User: The target is a Holliday junction resolvase from the TACK group: MSRGYVRGRYAEERLVAKLLTAGWIACRTPMSGGAAQVDVEAIKPSERRLALIEVKSTLKSSITIPVDSLEKMRARFESWYKHMMRDDWRVEYVLAVLWRVKGGRGFWTLKDIRGYVEQAKPLTARRDDKEWTWRP

The starting antibody Fv, with each chain numbered sequentially: VH: EVTLKESGPALVKPTQTLTLTCTFSGFSLSTSNVSLGWIRQPPGKALEWLANIYYDDFKRYNPSLKNRLTISKDTSKNQVVLTMTNMDPVDTATYYCARWYFFAFDVWGQGTMVTVSS VL: DIQMTQSPSSLSASVGDRVTITCLASEDIKKYLAWYQQKPGKAPKLLIYAADDLESGVPSRFSGSGSGTDYTLTISSLQPEDFATYYCQQYRRSPLTFGGGTKVEIK

Folding the sequences together gives this model.
Amino acid sequence: MSRGYVRGRYAEERLVAKLLTAGWIACRTPMSGGAAQVDVEAIKPSERRLALIEVKSTLKSSITIPVDSLEKMRARFESWYKHMMRDDWRVEYVLAVLWRVKGGRGFWTLKDIRGYVEQAKPLTARRDDKEWTWRP
Amino acid sequence: EVTLKESGPALVKPTQTLTLTCTFSGFSLSTSNVSLGWIRQPPGKALEWLANIYYDDFKRYNPSLKNRLTISKDTSKNQVVLTMTNMDPVDTATYYCARWYFFAFDVWGQGTMVTVSS
Amino acid sequence: DIQMTQSPSSLSASVGDRVTITCLASEDIKKYLAWYQQKPGKAPKLLIYAADDLESGVPSRFSGSGSGTDYTLTISSLQPEDFATYYCQQYRRSPLTFGGGTKVEIK
Repeated sequence: MSRGYVRGRYAEERLVAKLLTAGWIACRTPMSGGAAQVDVEAIKPSERRLALIEVKSTLKSSITIPVDSLEKMRARFESWYKHMMRDDWRVEYVLAVLWRVKGGRGFWTLKDIRGYVEQAKPLTARRDDKEWTWRP
Repeated sequence: EVTLKESGPALVKPTQTLTLTCTFSGFSLSTSNVSLGWIRQPPGKALEWLANIYYDDFKRYNPSLKNRLTISKDTSKNQVVLTMTNMDPVDTATYYCARWYFFAFDVWGQGTMVTVSS
Repeated sequence: DIQMTQSPSSLSASVGDRVTITCLASEDIKKYLAWYQQKPGKAPKLLIYAADDLESGVPSRFSGSGSGTDYTLTISSLQPEDFATYYCQQYRRSPLTFGGGTKVEIK
């Protein structure tokens, strides 16, 4: 496996563990999902929440999320979870970034990106962004 | 039951600023899967999207009208406000507010007619 | 900006007729398309979302189809209450854009 794939898998596994601790049922999405894939899917039945999550891991101070990635998140909801809109579930589109540091653990930022997804607006996430908009 | 109602002046003079208020009930902008938008329609013409606002104050505007539009919300009053500067007779239209819900504007207000003339 | 071209701009039909309205997008919109009905003096009403999903409470004589750039609204058997103007609207990319409308009139 490439180093990039192993680092991506590690970040996703760490996020899943955080979500499980926060009361979510969460897993990494299988590689066989085609064009409608996200990195992590999670549900919190006690709050009627579905989260479709794109996961990034970087040493940089910023990362740009292109429109194509946002479209994949929207396509995932439409293909697999559309029925939940009629059942009064909250459907959340989340960007999760692990900001790595050399010799350290790094830290996470989680951002609700519904507006970017629905308006197809690319975004740049920055290490020094203000507060998270998404709370697990 | 979800409802939306537009309010504002019926007549505006050229160069004046238009302020429209959408008052809604039956849902919350702060706790649901929705956003609110404004759409206008000149008499006998097609619909034109103006702006949307989300619970986290994320906003999008029609770029053809950029610098003339401002959208804001007051979630405690269940209101969304649209401001449009420098009105012109070509801006004469019915103005609608509508709720965006995943894939479409699923609920619309009745609309308010705004005439711009001397 | 994605332009939406509707055809025809108007048509005349009789009750019971099958009516077909087309929308062409200037680029692939991946079925991110809604159809609205508007009667004179009234607000638009959602009929179809996601190109082919019928909104709750909309009669089954309405259907949507299409993919890529080409989309169609079909009324299988026109009823008196269906004489209206119909609009398509894409939501793949901001700005959200509507078609020019198709007016369906009594023959």

All structures and binding effects here are computed rather than measured, and may be mistaken.

In the first trial, what do heavy-chain F58→Y and Y101→W do?

Reply: Predicted binding is greatly reduced. In the starting design, heavy-chain F58 lies against target G115, Y116, Q119 and K121, while heavy-chain Y101 rests on target M85 and hydrogen-bonds to its backbone. Both swaps add bulk, which may not fit, but the variant has no reliable pose and neither swap can be blamed alone. The starting design remains the template.

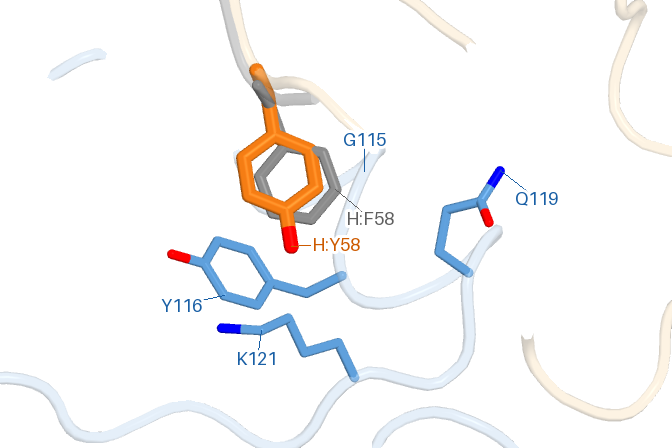
Heavy-chain F58→Y is overlaid on the template's pose, with the old side chain gray, the new one orange, and target G115, Y116, Q119 and K121 blue. Only one of the repeated predictions is pictured each time, with dashes for its possible hydrogen bonds; a bond that most other predictions lack is treated as absent in the text.

User: What about heavy-chain F58→S with light-chain D53→T?

Reply: The pair gives a large predicted loss. Serine removes the ring lying against target G115 and Y116, and neutral threonine cannot keep the salt bridge from light-chain D53 to target K82. Either could matter, and the new contacts are uncertain.

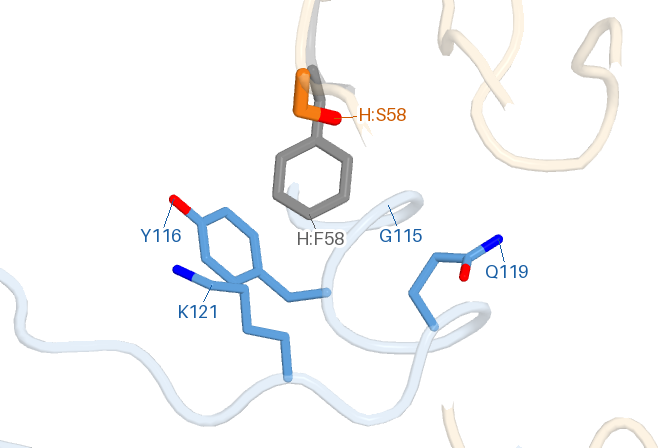
Heavy-chain F58→S is superimposed on the template's pose beside target G115, Y116, Q119 and K121.

User: And heavy-chain F58→Y with light-chain Y49→R?

Reply: This variant is predicted to bind much more weakly. Light-chain Y49, a framework residue, hydrogen-bonds to target R86, so arginine there could bring two positive charges together. With no dependable pose and a second swap present, that is only an inference.

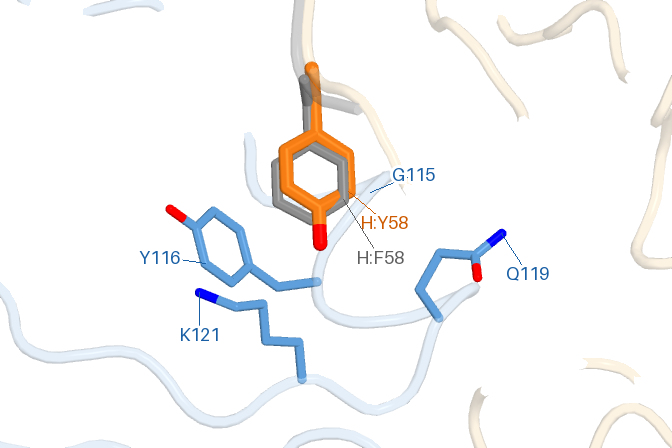
Heavy-chain F58→Y is laid onto the template's pose near target G115, Y116, Q119 and K121.

User: How does heavy-chain D56→P fare?

Reply: Predicted binding is sharply reduced. The aspartate only grazes target D112, which hardly explains so large an effect. Proline restricts the backbone and might distort CDR-H2, though the variant cannot be placed with confidence.

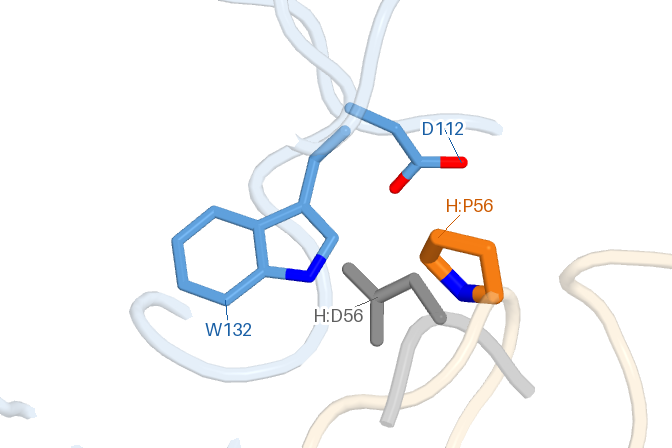
Heavy-chain D56→P appears with target D112 and W132.

User: What happens with light-chain R92→L?

Reply: There is a large predicted loss. This CDR-L3 arginine forms a salt bridge with target E71, which leucine cannot do. No clear pose emerges, but the result suggests that the pairing matters even though light-chain R93 reaches the same glutamate.

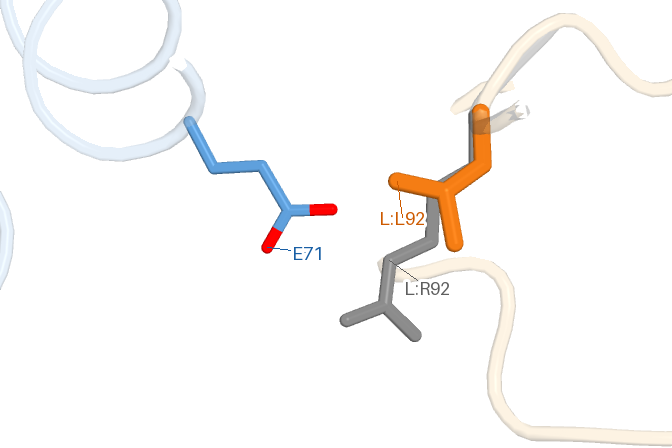
Light-chain R92→L is overlaid on the template's pose next to target E71.

User: Does heavy-chain A104→G change anything?

Reply: Predicted binding is essentially unchanged. Neither residue makes lasting contact with the target from this CDR-H3 position, so the methyl group seems to contribute little. The template keeps its alanine.

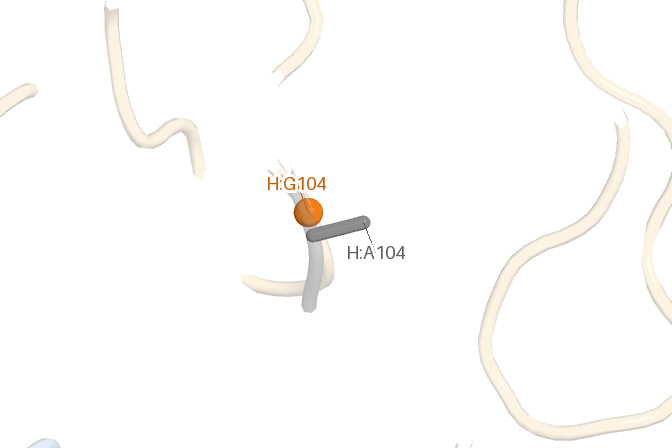
Heavy-chain A104→G is shown with no target residue near enough to draw.

User: What does heavy-chain F58→E do?

Reply: It greatly reduces predicted binding. Glutamate could in principle pair with target K121, but it gives up the ring's broad contact and is costly to bury. That trade probably explains the loss, although the new pose is unresolved.

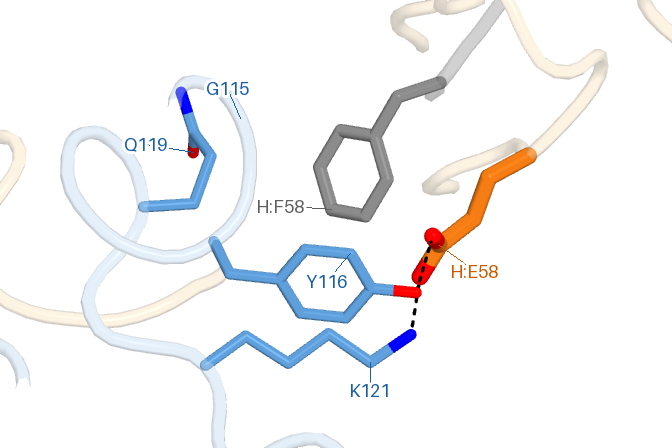
Heavy-chain F58→E is drawn among target G115, Y116, Q119 and K121.

User: And light-chain Y32→H?

Reply: The design is predicted to bind far more weakly. The CDR-L1 tyrosine lies against target R74, and an electron-rich ring is a good partner for arginine. Histidine is smaller and probably serves less well, but there is no trustworthy pose to check.

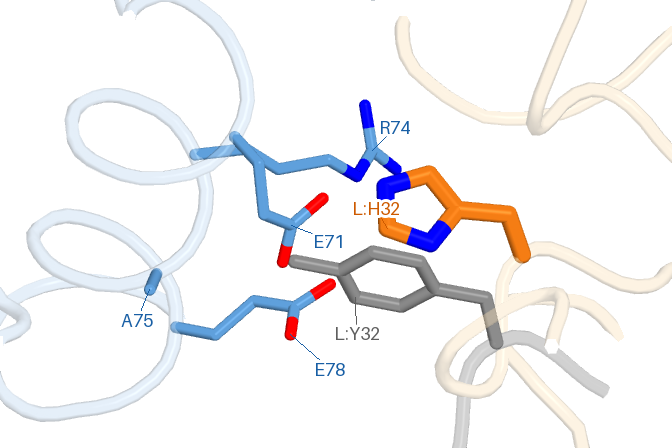
Light-chain Y32→H appears with target E71, R74, A75 and E78.

User: How about heavy-chain F58→W with light-chain Y49→L?

Reply: A large predicted loss follows. Tryptophan may crowd the surface around target G115, and leucine cannot keep the tyrosine's hydrogen bond to target R86. The variant's placement is uncertain, and the two effects cannot be separated.

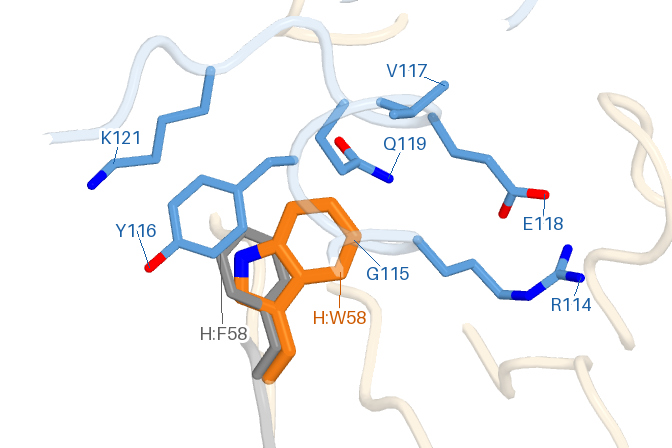
Heavy-chain F58→W is superimposed on the template's pose alongside target R114 through Q119 and K121.

User: What comes of heavy-chain N33→D?

Reply: Predicted binding is strongly reduced. This CDR-H1 asparagine hydrogen-bonds to target R114 and to the backbone of target W89 and V91, and touches target R90. Aspartate has a similar shape, but its side chain cannot donate hydrogen bonds to backbone carbonyls. That is a plausible cause, though the new contacts cannot be assigned.

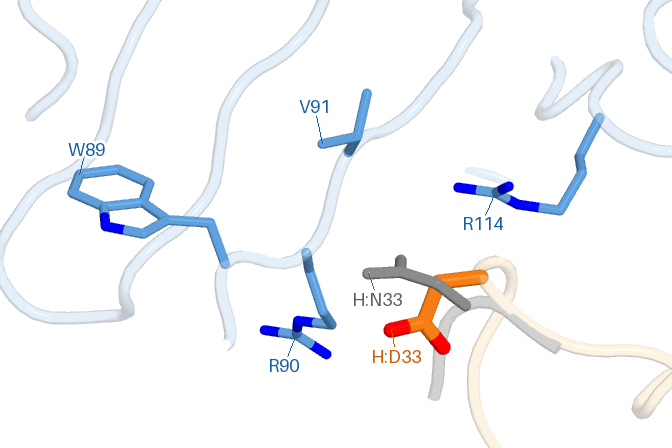
Heavy-chain N33→D is laid onto the template's pose with target W89, R90, V91 and R114.

User: What about heavy-chain R60→A?

Reply: Predicted binding is improved. The CDR-H2 arginine lies against target Q119 and K121, with its positive charge close to the lysine's. Alanine keeps the Q119 contact and probably relieves that repulsion.

Elsewhere, light-chain Y32 gains contact with target E78, light-chain R93 reaches target A120, and light-chain S94 forms a backbone-to-backbone hydrogen bond with target Q119. Heavy-chain F58 loses touch with target K121. This variant becomes the template.

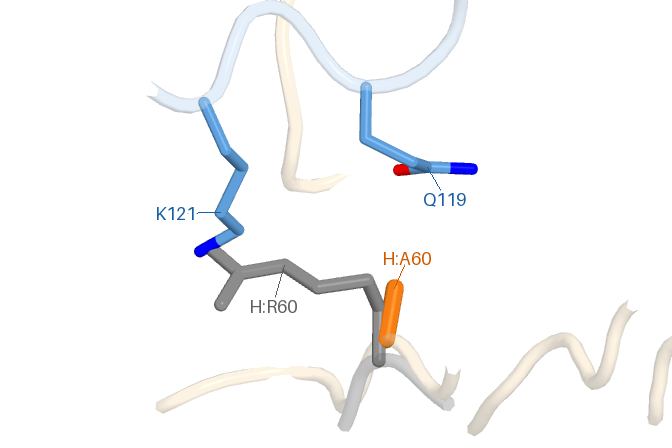
Heavy-chain R60→A is shown beside target Q119 and K121.

User: On that template, what does heavy-chain F58→T do?

Reply: It brings a large predicted loss. The phenylalanine still covers target G115, Y116 and Q119, and small, branched threonine probably cannot span that surface. The variant has no convincing pose and is set aside.

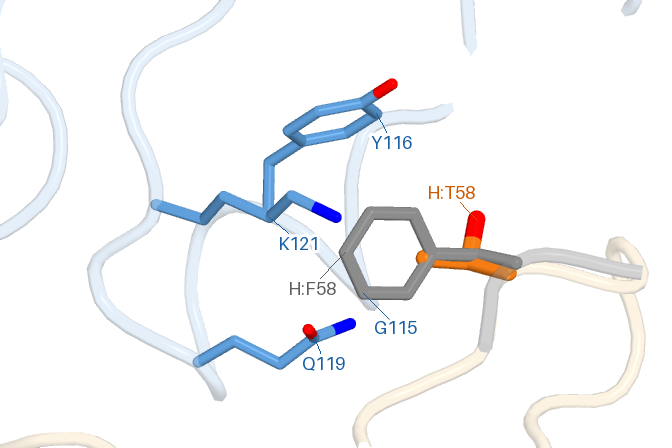
Heavy-chain F58→T appears with target G115, Y116, Q119 and K121.

User: And heavy-chain S32→G with Y54→T?

Reply: Predicted binding is much reduced. Heavy-chain S32 hydrogen-bonds through its backbone to target R114, whereas glycine holds no stable contact. Heavy-chain Y54 lies across target R114, G115, E118 and Q119 and hydrogen-bonds to the last two, while threonine only brushes G115 and E118.

Heavy-chain Y55 gains contact with target R114, and light-chain R93 loses target A120. The missing tyrosine is a plausible cause, but this trial does not isolate it. Neither swap is kept.

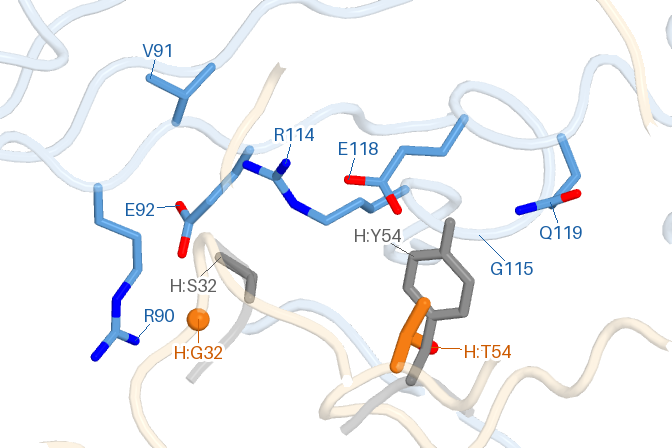
Heavy-chain Y54→T and S32→G are drawn with target R90, V91, E92, R114, G115, E118 and Q119.

User: How do heavy-chain D56→N and Y101→F fare?

Reply: Together they give a predicted gain. Where heavy-chain D56 only skims target D112, asparagine hydrogen-bonds to that residue's backbone, and removing a negative charge near an acid may also help. In the current template, heavy-chain Y101 rests on target R86 and hydrogen-bonds to its backbone. Phenylalanine keeps the packing without the bond.

Heavy-chain Y55 also picks up target R114, and heavy-chain F58 trades target Q119 for W132. The credit belongs to the pair, and both swaps enter the template.

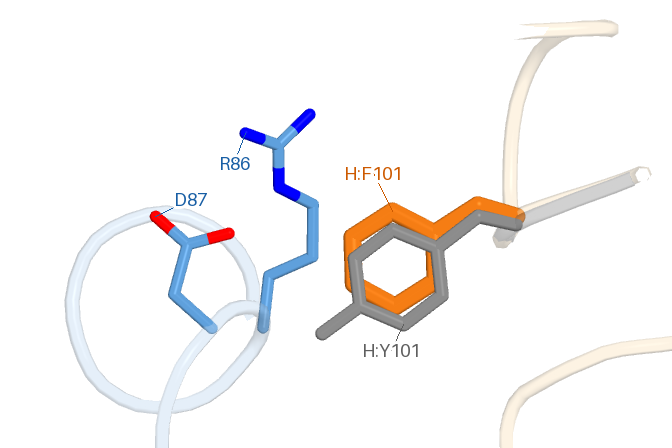
Heavy-chain Y101→F is shown near target R86 and D87.

User: What happens with light-chain D53→T and L96→W?

Reply: The variant is predicted to bind more tightly. Threonine gives up the salt bridge to target K82, leaving only a glancing contact. Light-chain L96 has no persistent contact with the target, but the larger tryptophan reaches target Q119.

Heavy-chain F101, F102 and F103 all gain contact with target M85, whose nonpolar side chain suits aromatic rings, and the latter two leave target R86. The new packing may outweigh the lost salt bridge, though neither swap is tested alone. Both are carried into the template.

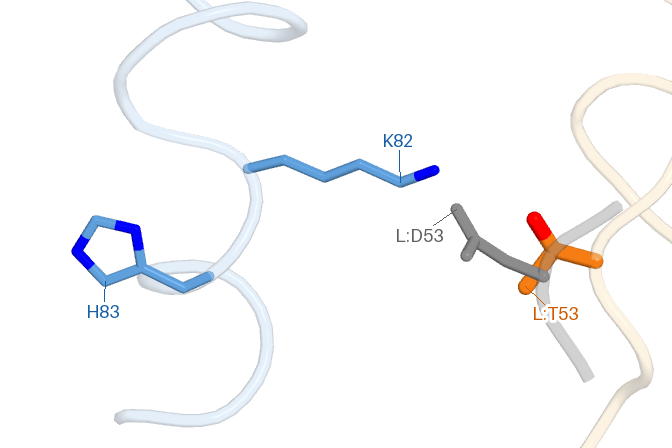
Light-chain D53→T appears beside target K82 and H83.

User: What about heavy-chain W100→L?

Reply: Predicted binding is greatly reduced. The tryptophan only grazes target R74 and E118, and leucine still grazes E118, so direct contacts explain little.

Elsewhere, heavy-chain N33 loses its hydrogen bond to target R114, heavy-chain F101 leaves target M85, and heavy-chain F103 leaves target K82. New contacts from heavy-chain N33 to target R90 and from the light-chain R92 backbone to target R74 apparently do not compensate. The large ring may support the shape of CDR-H3, and it stays in the template.

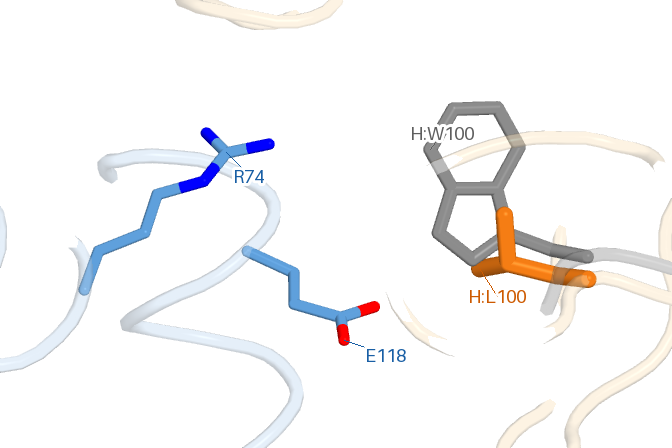
Heavy-chain W100→L is drawn with target R74 and E118.

User: Which design ranks best overall?

Reply: The best carries heavy-chain D56→N, R60→A and Y101→F with light-chain D53→T and L96→W. It is predicted to bind much more tightly than the starting design, and its interface is modelled with confidence.

Its sequence is: VH: EVTLKESGPALVKPTQTLTLTCTFSGFSLSTSNVSLGWIRQPPGKALEWLANIYYNDFKAYNPSLKNRLTISKDTSKNQVVLTMTNMDPVDTATYYCARWFFFAFDVWGQGTMVTVSS VL: DIQMTQSPSSLSASVGDRVTITCLASEDIKKYLAWYQQKPGKAPKLLIYAADTLESGVPSRFSGSGSGTDYTLTISSLQPEDFATYYCQQYRRSPWTFGGGTKVEIK

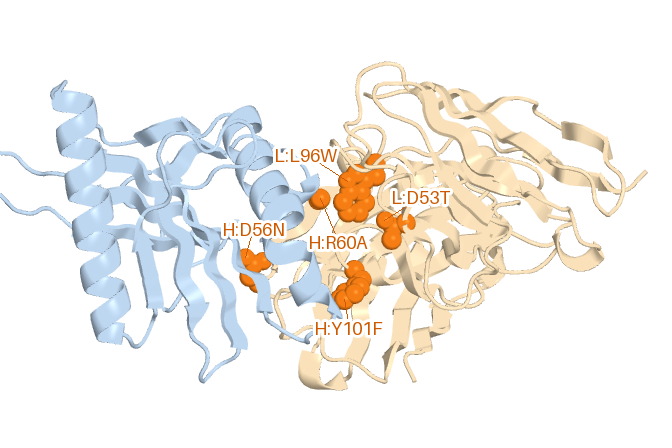
The whole final complex shows the target in pale blue and the binder in pale orange, with side chains that differ from the start as orange spheres.

User: What does this target want from a binder?

Reply: The predictions favor aromatic packing on two target surfaces. Heavy-chain Y54, Y55 and F58 cover the region around target D112, R114, G115 and Y116, while heavy-chain F101, F102 and F103 gather around target M85, the latter two also reaching F77. At heavy-chain position 58, phenylalanine does far better than glutamate or threonine. Serine, tyrosine and tryptophan also accompany large predicted losses there, but appear only in paired swaps.

Around those surfaces, the models favor an amide at heavy-chain N33 for the target's backbone, a positive charge at light-chain R92 for target E71, and a tyrosine at light-chain position 32 against target R74. Heavy-chain position 60 does better with small, neutral alanine than with arginine. Heavy-chain N56 with F101, and light-chain T53 with W96, are supported only as pairs.

The predictions argue against placing a positive charge beside target K121, putting proline at heavy-chain position 56, or reducing heavy-chain W100 to leucine. Those last two cases suggest that a residue can matter even when it scarcely contacts the target.